The target is a tail assembly chaperone.

Target sequence: MSTITLDSIRAAAEAKYGSLDIELGTETVRLLNPLRLAKANRDALMAVQDRLNDKDDDADQAEMLTEALRLVAESKVKGDKLIKALDGDLALLAEVFESYVKGTQAGEASGSDA

Starting nanobody, numbered sequentially along the chain: EVQLVESGGGVVQPGGSLRLSCAASGFNFRVATMYWYRQAAGIERELIASILLSGTASYVDSVKGRFTISRDNSENTMYLQMNSLRAEDTGLYYCAAFQLFNLFSPLSENEYWGQGTLVTVSS

Predicted complex (target, then binder):
Amino acid sequence: MSTITLDSIRAAAEAKYGSLDIELGTETVRLLNPLRLAKANRDALMAVQDRLNDKDDDADQAEMLTEALRLVAESKVKGDKLIKALDGDLALLAEVFESYVKGTQAGEASGSDA
Amino acid sequence: EVQLVESGGGVVQPGGSLRLSCAASGFNFRVATMYWYRQAAGIERELIASILLSGTASYVDSVKGRFTISRDNSENTMYLQMNSLRAEDTGLYYCAAFQLFNLFSPLSENEYWGQGTLVTVSS
Repeated sequence: MSTITLDSIRAAAEAKYGSLDIELGTETVRLLNPLRLAKANRDALMAVQDRLNDKDDDADQAEMLTEALRLVAESKVKGDKLIKALDGDLALLAEVFESYVKGTQAGEASGSDA
Repeated sequence: EVQLVESGGGVVQPGGSLRLSCAASGFNFRVATMYWYRQAAGIERELIASILLSGTASYVDSVKGRFTISRDNSENTMYLQMNSLRAEDTGLYYCAAFQLFNLFSPLSENEYWGQGTLVTVSS
């Protein structure tokens, strides 16, 4: 193909910057790739990231992870249901968020160098 | 600058015990997932244990019940207590970290590796 189409660019972006779907009962809660967030949510997520990475900041980790999940959820209503189900449990929040990070970026790294 | 430095490896007889340490610096240890990997000669590096920021630990079947992973966030140090060691536990043991909050970078920039500490189990 000698011409790149907008559809082919969109398809490549979806393959590279995919989102994570979490099933919650009969509903699916979509957590958006950080690079697909609206600017306001992306900036807020960076601020949460900065607080969590600051080793001198004693911010409540469960509260910060909860805010991060709220910011990346595509649907506020469904995201709030997921957050309620996790109920501030740090172990559950950590498992979900680690899956989110690995699930939204795993394809890019492996496809590039392999 | 991120550094992971393993220590505590050595030569032990079968049935013996060792305690490995991994001292971490250059990132917020409290919010990282920490891992122990091992690599026997001529074999792929394998994950053997992990510990989340919450303290929740996971193990592969071959070490479950014999190895215990733990972390001390005040000392930025992870440990691996290895009991009932067997000849097949011989290998180079690596500490690894996954930096959970580097969300706008490629996955490969979220992983850090130590240089390894050698464990030899022989009679």

Every structure and binding outcome here comes from prediction, not from measurement.

What is the expected effect of F101Q on binding? In the starting design, the first incumbent, the binder's F101 sits in CDR3 against target Q49, L52, L65 and F97, and its backbone hydrogen-bonds to target N53.

It is expected to diminish binding, so the incumbent stays. The mutant cannot be placed reliably on the target, which leaves its contacts unknown. A polar amide is probably a poor substitute for an aromatic ring among mostly hydrophobic neighbours.

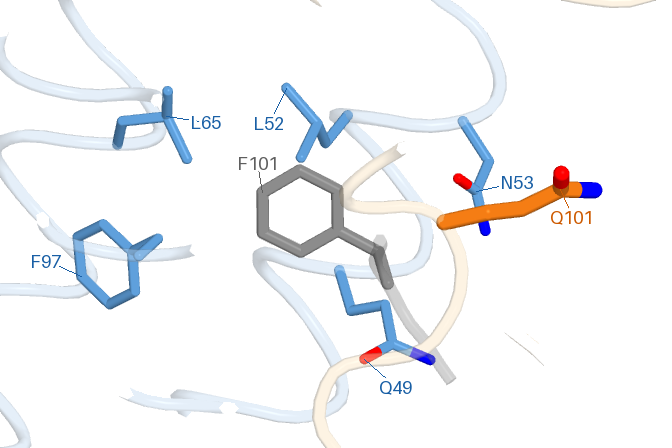
F101Q is shown with target Q49, L52, N53, L65 and F97, with the old side chain gray, the new one orange and the target's residues blue. Only one of the repeated predictions is pictured each time, with dashes for its possible hydrogen bonds; the discussion ignores those that don't recur across predictions.

Is S54Y predicted to strengthen or weaken binding? The binder's S54, in CDR2, rests against target L90 and A91.

It is predicted to weaken it, and serine stays. No trustworthy arrangement of the complex emerges. Although tyrosine offers more surface to hydrophobic neighbours, its ring may need more room than this spot provides.

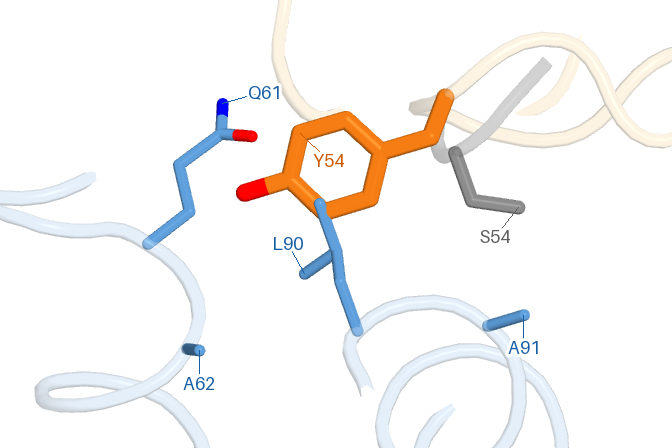
S54Y is laid onto the earlier design's pose, beside target Q61, A62, L90 and A91.

The binder's T56, also in CDR2, only grazes target A91. Is it true that the T56S mutant and the incumbent bind about equally?

No, the mutant is predicted to bind better, and T56S is carried forward. S56 makes a faint contact with target E95. Elsewhere, binder L52 gains contact with target A94, binder L103 loses a backbone hydrogen bond to target Q105, and binder L107 leaves target A106. Removing a methyl group may let CDR2 settle more comfortably, though these mixed changes do not clearly explain the gain.

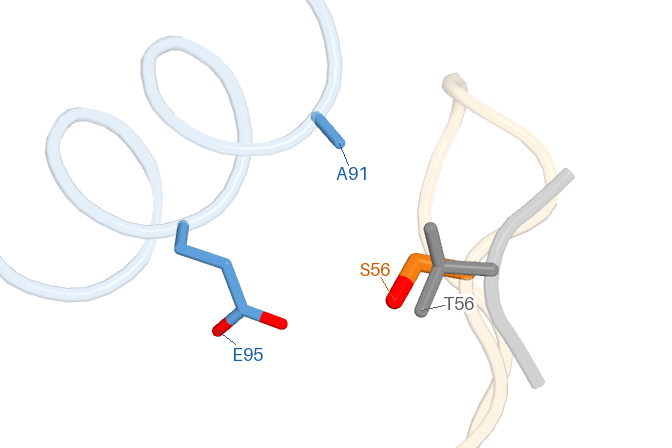
T56S is shown with target A91 and E95.

Does V31I make the nanobody bind better? Its V31, in CDR1, lies just within reach of target L52, N53 and Q61.

No, it is modelled to bind worse, and valine stays. I31 does make fuller contact with target L52 and Q61, but binder L52 loses target A94 and binder L100 loses target V101. The larger beta-branched side chain may fit only by nudging the other loops, so a local gain needs checking against the whole interface.

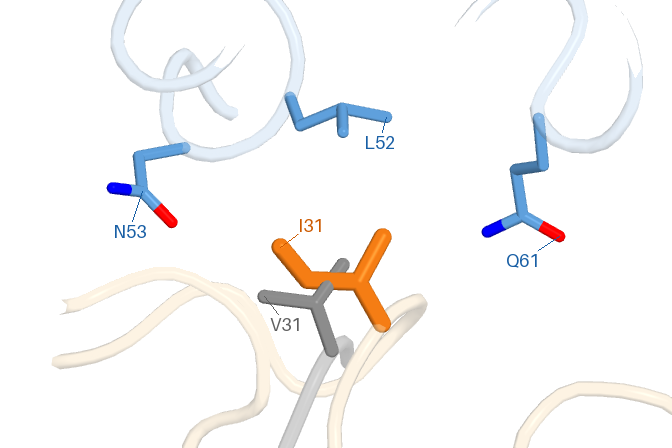
V31I is shown with target L52, N53 and Q61.

Would you call N28L a gain or a loss? In the incumbent, this CDR1 asparagine hydrogen-bonds to the backbone of target L52 and N53.

The prediction is a large loss, with no dependable binding geometry, and the mutation is dropped. Leucine is close to asparagine in size, but its side chain cannot form hydrogen bonds. It probably leaves polar groups on the target's backbone without a partner.

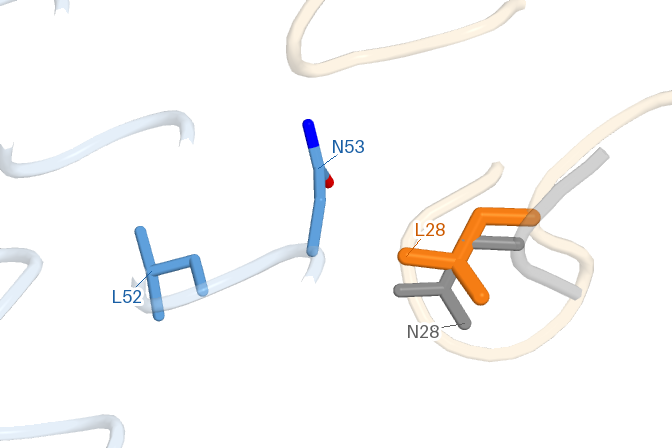
N28L is shown with target L52 and N53.

The binder's Y35, in CDR1, hydrogen-bonds to target E98 and K102. What should Y35F do to binding?

It is expected to reduce binding, so tyrosine stays. The mutant's position on the target is uncertain, but the chemical change is simple: the ring remains and the hydroxyl goes. That suggests the hydroxyl's bonds to the two charged side chains are worth keeping.

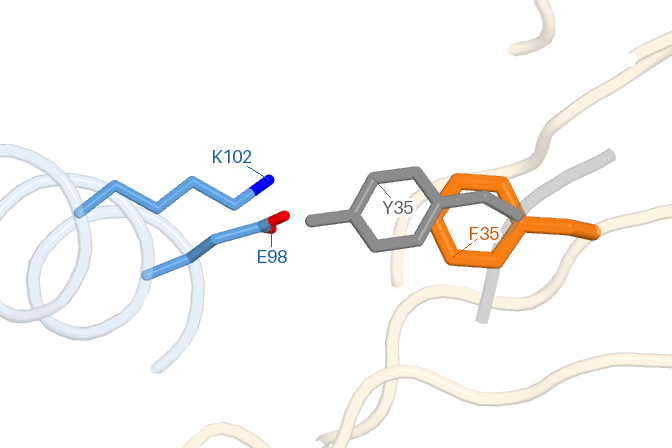
Y35F is shown with target E98 and K102.

Will F104Y strengthen or weaken predicted binding? The binder's F104, in CDR3, nestles among target P34, L35, R42, L45 and M46.

It is predicted to weaken binding greatly and is not kept. No convincing complex is found. This is the reverse of the previous exchange, and the added hydroxyl probably meets a mostly nonpolar pocket where it lacks room or a good partner. Whether a hydroxyl helps depends on what surrounds it.

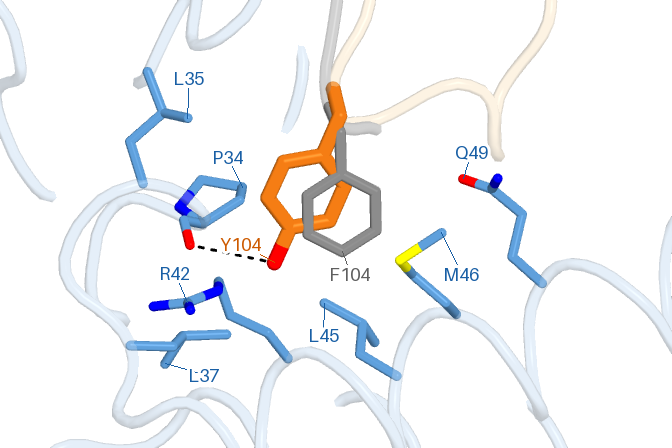
F104Y is shown with target P34, L35, R42, L45 and M46.

Is it true or false that L103Y leaves binding about where it is? The binder's L103, in CDR3, contacts target P34, L45 and F97, while its backbone hydrogen-bonds to target Q49.

It is false, as computed binding is far worse, and leucine stays. The mutant has no well-defined placement to inspect. A long, rigid ring with a polar tip plausibly overfills a hydrophobic space that accommodates leucine.

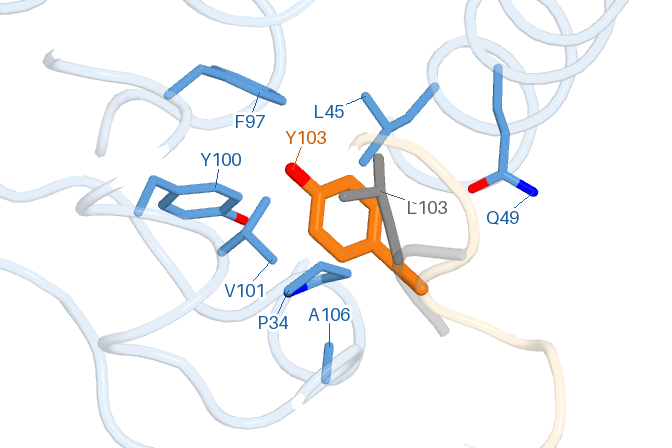
L103Y is shown with target P34, L45, Q49, F97, Y100 and V101.

Does L103V improve binding? It replaces the same leucine, still lying against target P34, L45 and F97, with a smaller aliphatic residue.

No, predicted binding is again far worse, the complex is again unresolved, and the incumbent stands. Valine is shorter and branches closer to the backbone, so it may fail to reach those neighbours. Together, the two mutants suggest that this position needs the shape of leucine as well as its hydrophobicity.

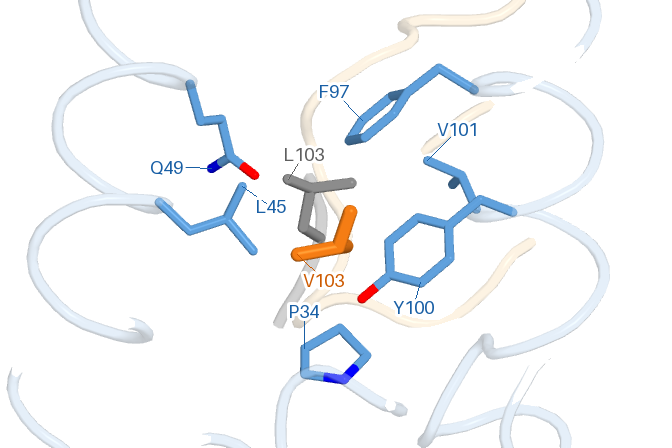
L103V is shown with target P34, L45, Q49, F97, Y100 and V101.

The binder's Q99, in CDR3, has no consistent contact with the target. Is Q99S a gain or a loss, in your view?

It seems from the prediction to be a loss, and glutamine stays. The mutant cannot be positioned with confidence, and the incumbent's contacts do not explain why. Glutamine might help to shape CDR3, whose neighbouring residues do engage the target.

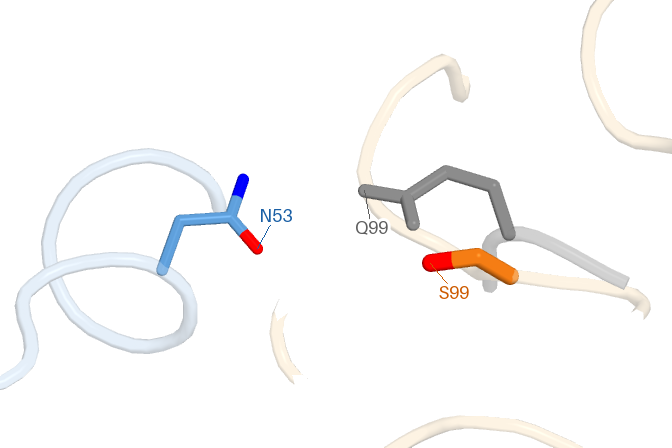
Q99S is shown with target N53.

What effect would you expect from L107P? The binder's L107, further along CDR3, leans on target Q105 and makes a backbone hydrogen bond to it.

It is expected to enhance binding, and L107P joins T56S in the incumbent. P107 only brushes target Q105 and E108, and the hydrogen bond is gone, so direct contacts do not account for the gain. Proline restricts the backbone and may hold the loop in a shape suited to binding.

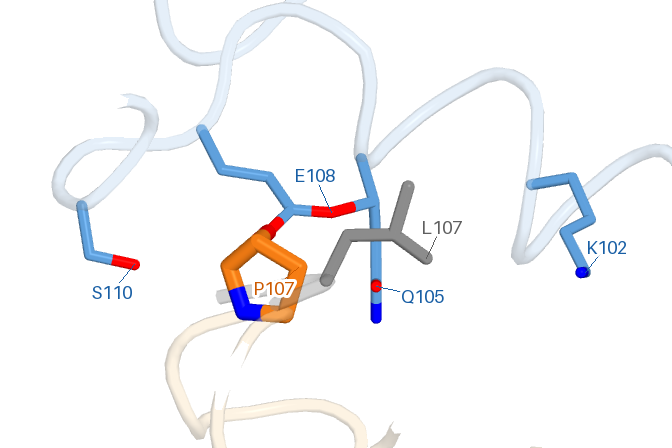
L107P is shown with target K102, Q105, E108 and S110.

Is S56H predicted to tighten or loosen binding? The serine introduced earlier in CDR2 has only a light contact with target E95.

It is predicted to loosen it substantially, so serine stays. H56 still just skims target E95, while binder R30 loses a hydrogen bond to the backbone of target L52, and binder L52 loses target A94. With serine ahead of both threonine and histidine, a small side chain seems preferred, perhaps because bulk here alters how the nanobody sits.

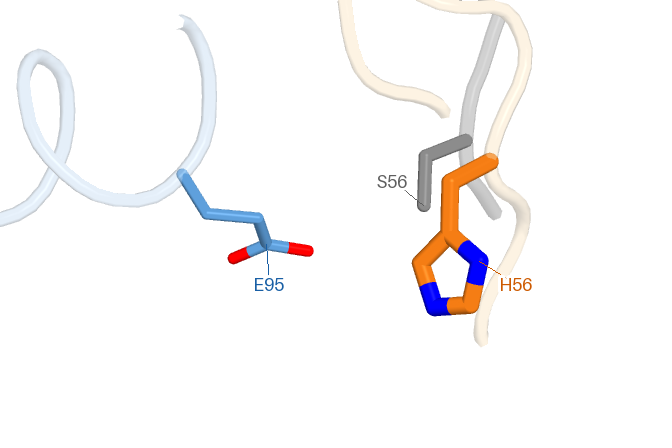
S56H is shown with target E95.

The binder's F98, in CDR3, lies against target V101 and K102. Is it fair to say that the F98E mutant binds about as well as the incumbent?

No, it is modelled to bind far worse, with no reliable docked arrangement, and is set aside. Glutamate could in principle pair with the lysine. However, the ring probably covers the valine and the hydrocarbon stem of the lysine, a job that a carboxylate does poorly.

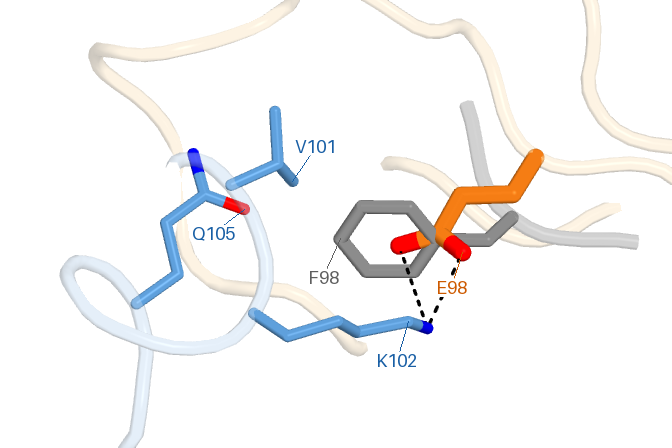
F98E is shown with target V101, K102 and Q105.

Does R30V make binding go up? In the incumbent, this CDR1 arginine hydrogen-bonds to the backbone of target L52.

No, predicted binding falls sharply, and arginine stays. The modelled complex is too uncertain to show new contacts. One possibility is that a wholly nonpolar side chain is unwelcome at a position beside polar backbone groups.

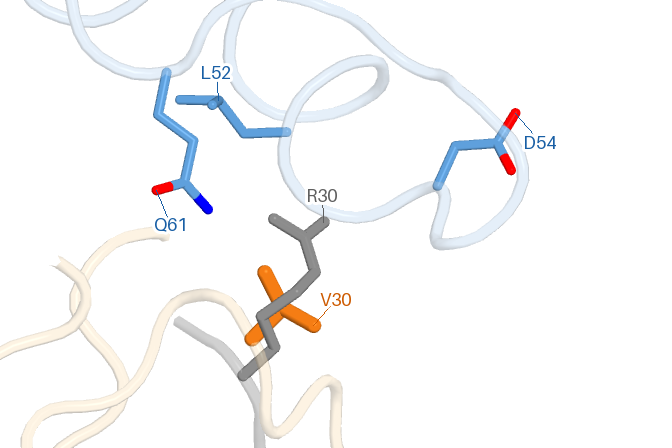
R30V is shown with target L52, D54 and Q61.

Would L100K be a gain or a loss? The binder's L100, in CDR3, sits against target F97, E98 and V101.

It is a heavy predicted loss and is discarded. No credible placement is found. Lysine might reach toward target E98, but it would probably bring a charge into the hydrophobic contact with F97 and V101. As with F98E, a nearby opposite charge does not appear to make up for lost packing.

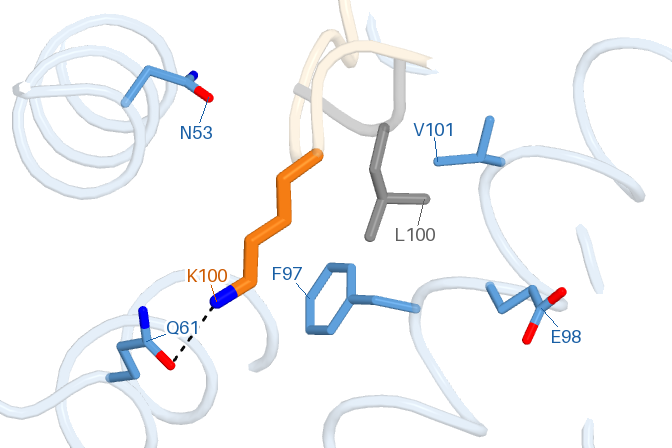
L100K is shown with target N53, Q61, F97, E98 and V101.

What is R30T expected to do? The binder's R30 still has its hydrogen bond to the backbone of target L52.

It is expected to have essentially no effect on binding, and the incumbent keeps arginine. T30 gives up that bond and makes only glancing contact with target Q61, so neither the bond nor the charge seems essential here. Threonine is nearly the same shape as valine, which suggests that its hydroxyl is why it fares so much better than R30V.

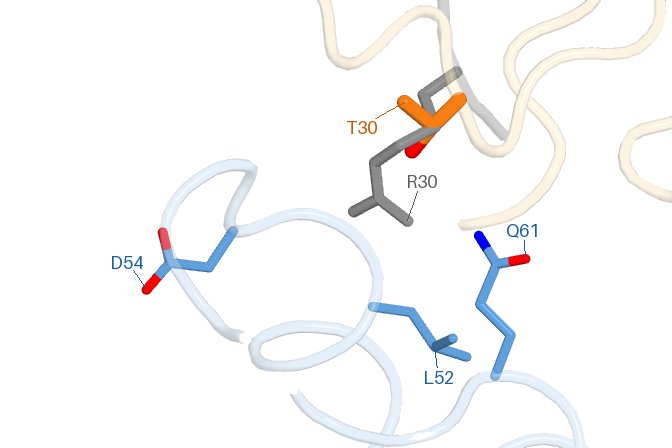
R30T is shown with target L52, D54 and Q61.

The binder's N28 now hydrogen-bonds to the backbone of target N53. Is N28Q predicted to strengthen or weaken binding?

It is predicted to weaken it, and asparagine stays. Q28 keeps the hydrogen bond and adds contact with target N53 and K55, so the contacts do not explain the decline. The longer, more flexible side chain may cost more to hold in place. Taken with N28L, this points to a preference for a short amide.

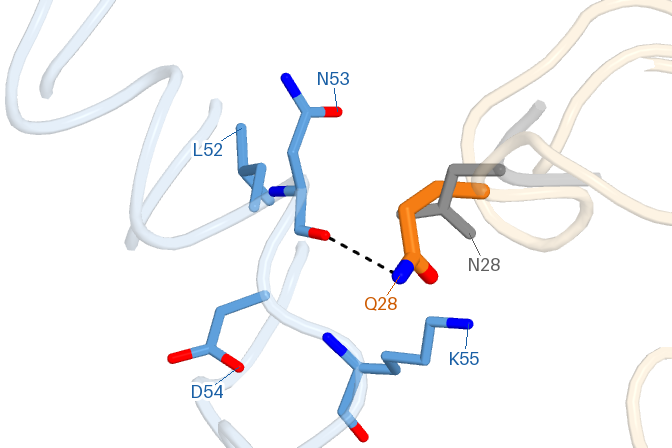
N28Q is shown with target L52, N53, D54 and K55.

Is it true that the V31F mutant and the incumbent bind about equally? The binder's V31 remains in marginal contact with target L52, N53 and Q61.

No, the mutant is predicted to bind far better and becomes the incumbent. F31 settles against target L52, Q61 and M64. Beside it, binder R30 trades its bond to the backbone of target L52 for bonds to the backbone of target D57 and A59, and its own backbone bonds to target Q61. Binder N28 loses its bond to the backbone of target N53. Since V31I is unfavourable, added bulk alone is an unlikely explanation. The flat ring reaches target M64, which isoleucine does not, and may seat CDR1 better against the target's loop.

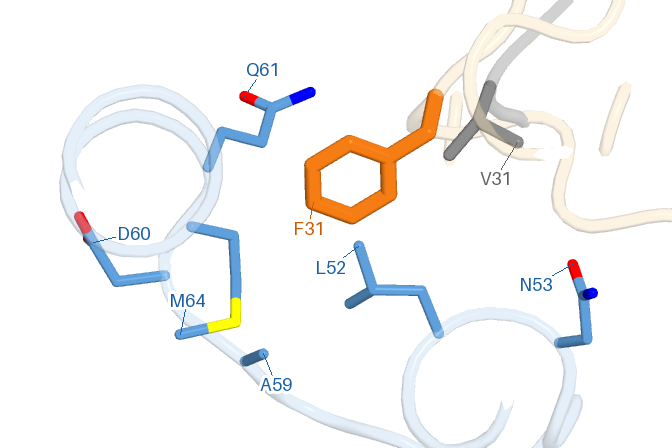
V31F is shown with target L52, N53, A59, D60, Q61 and M64.

The best design overall is V31F+T56S+L107P. It is predicted to bind far better than the starting nanobody, and its interface is modelled with confidence.

Final sequence: EVQLVESGGGVVQPGGSLRLSCAASGFNFRFATMYWYRQAAGIERELIASILLSGSASYVDSVKGRFTISRDNSENTMYLQMNSLRAEDTGLYYCAAFQLFNLFSPPSENEYWGQGTLVTVSS

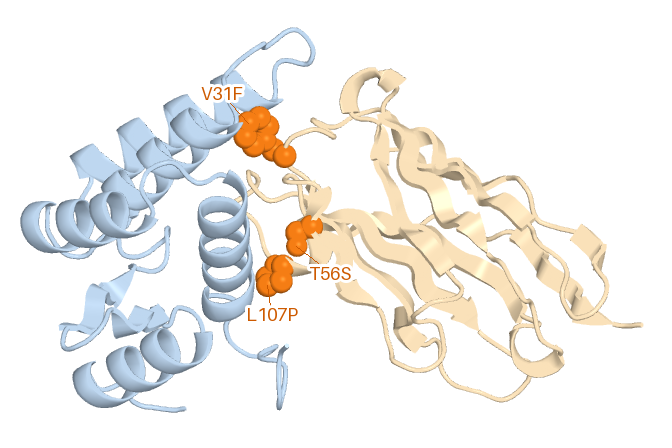
The whole final complex is shown with the target pale blue, the binder pale orange and the side chains of V31F+T56S+L107P as orange spheres.

Against this target, the predictions favour a hydrophobic CDR3 closely fitted to the helices. In the final design, binder F101 lies among target V48, Q49, L52, L65, A68 and F97. Binder L100 and L103 both meet target F97 and V101, binder F104 covers target P34, R42, L45 and M46, and binder F98 covers target V101 and K102. Phenylalanine is preferred at binder positions 98, 101 and 104, and leucine at 100 and 103, over every replacement tried. Glutamine at 99, which ends up hydrogen-bonded to target N53, and proline at 107 are also favoured, possibly for loop shape.

In CDR1, the predictions favour an aromatic ring at 31 to reach target L52, Q61 and M64, a short amide at 28 for the target's backbone, and the tyrosine hydroxyl at 35 for target E98 and K102. Binder position 30 appears to want polarity, although threonine is tested only before F31 arrives and R30 finds new partners. In CDR2, small serines are favoured at 54 and 56.

The changes to avoid are charges or polar groups in the hydrophobic CDR3 contacts, even beside an opposite charge, along with a resized side chain at 103, bulky rings at 54 or 56, nonpolar residues at 28 or 30, and isoleucine at 31.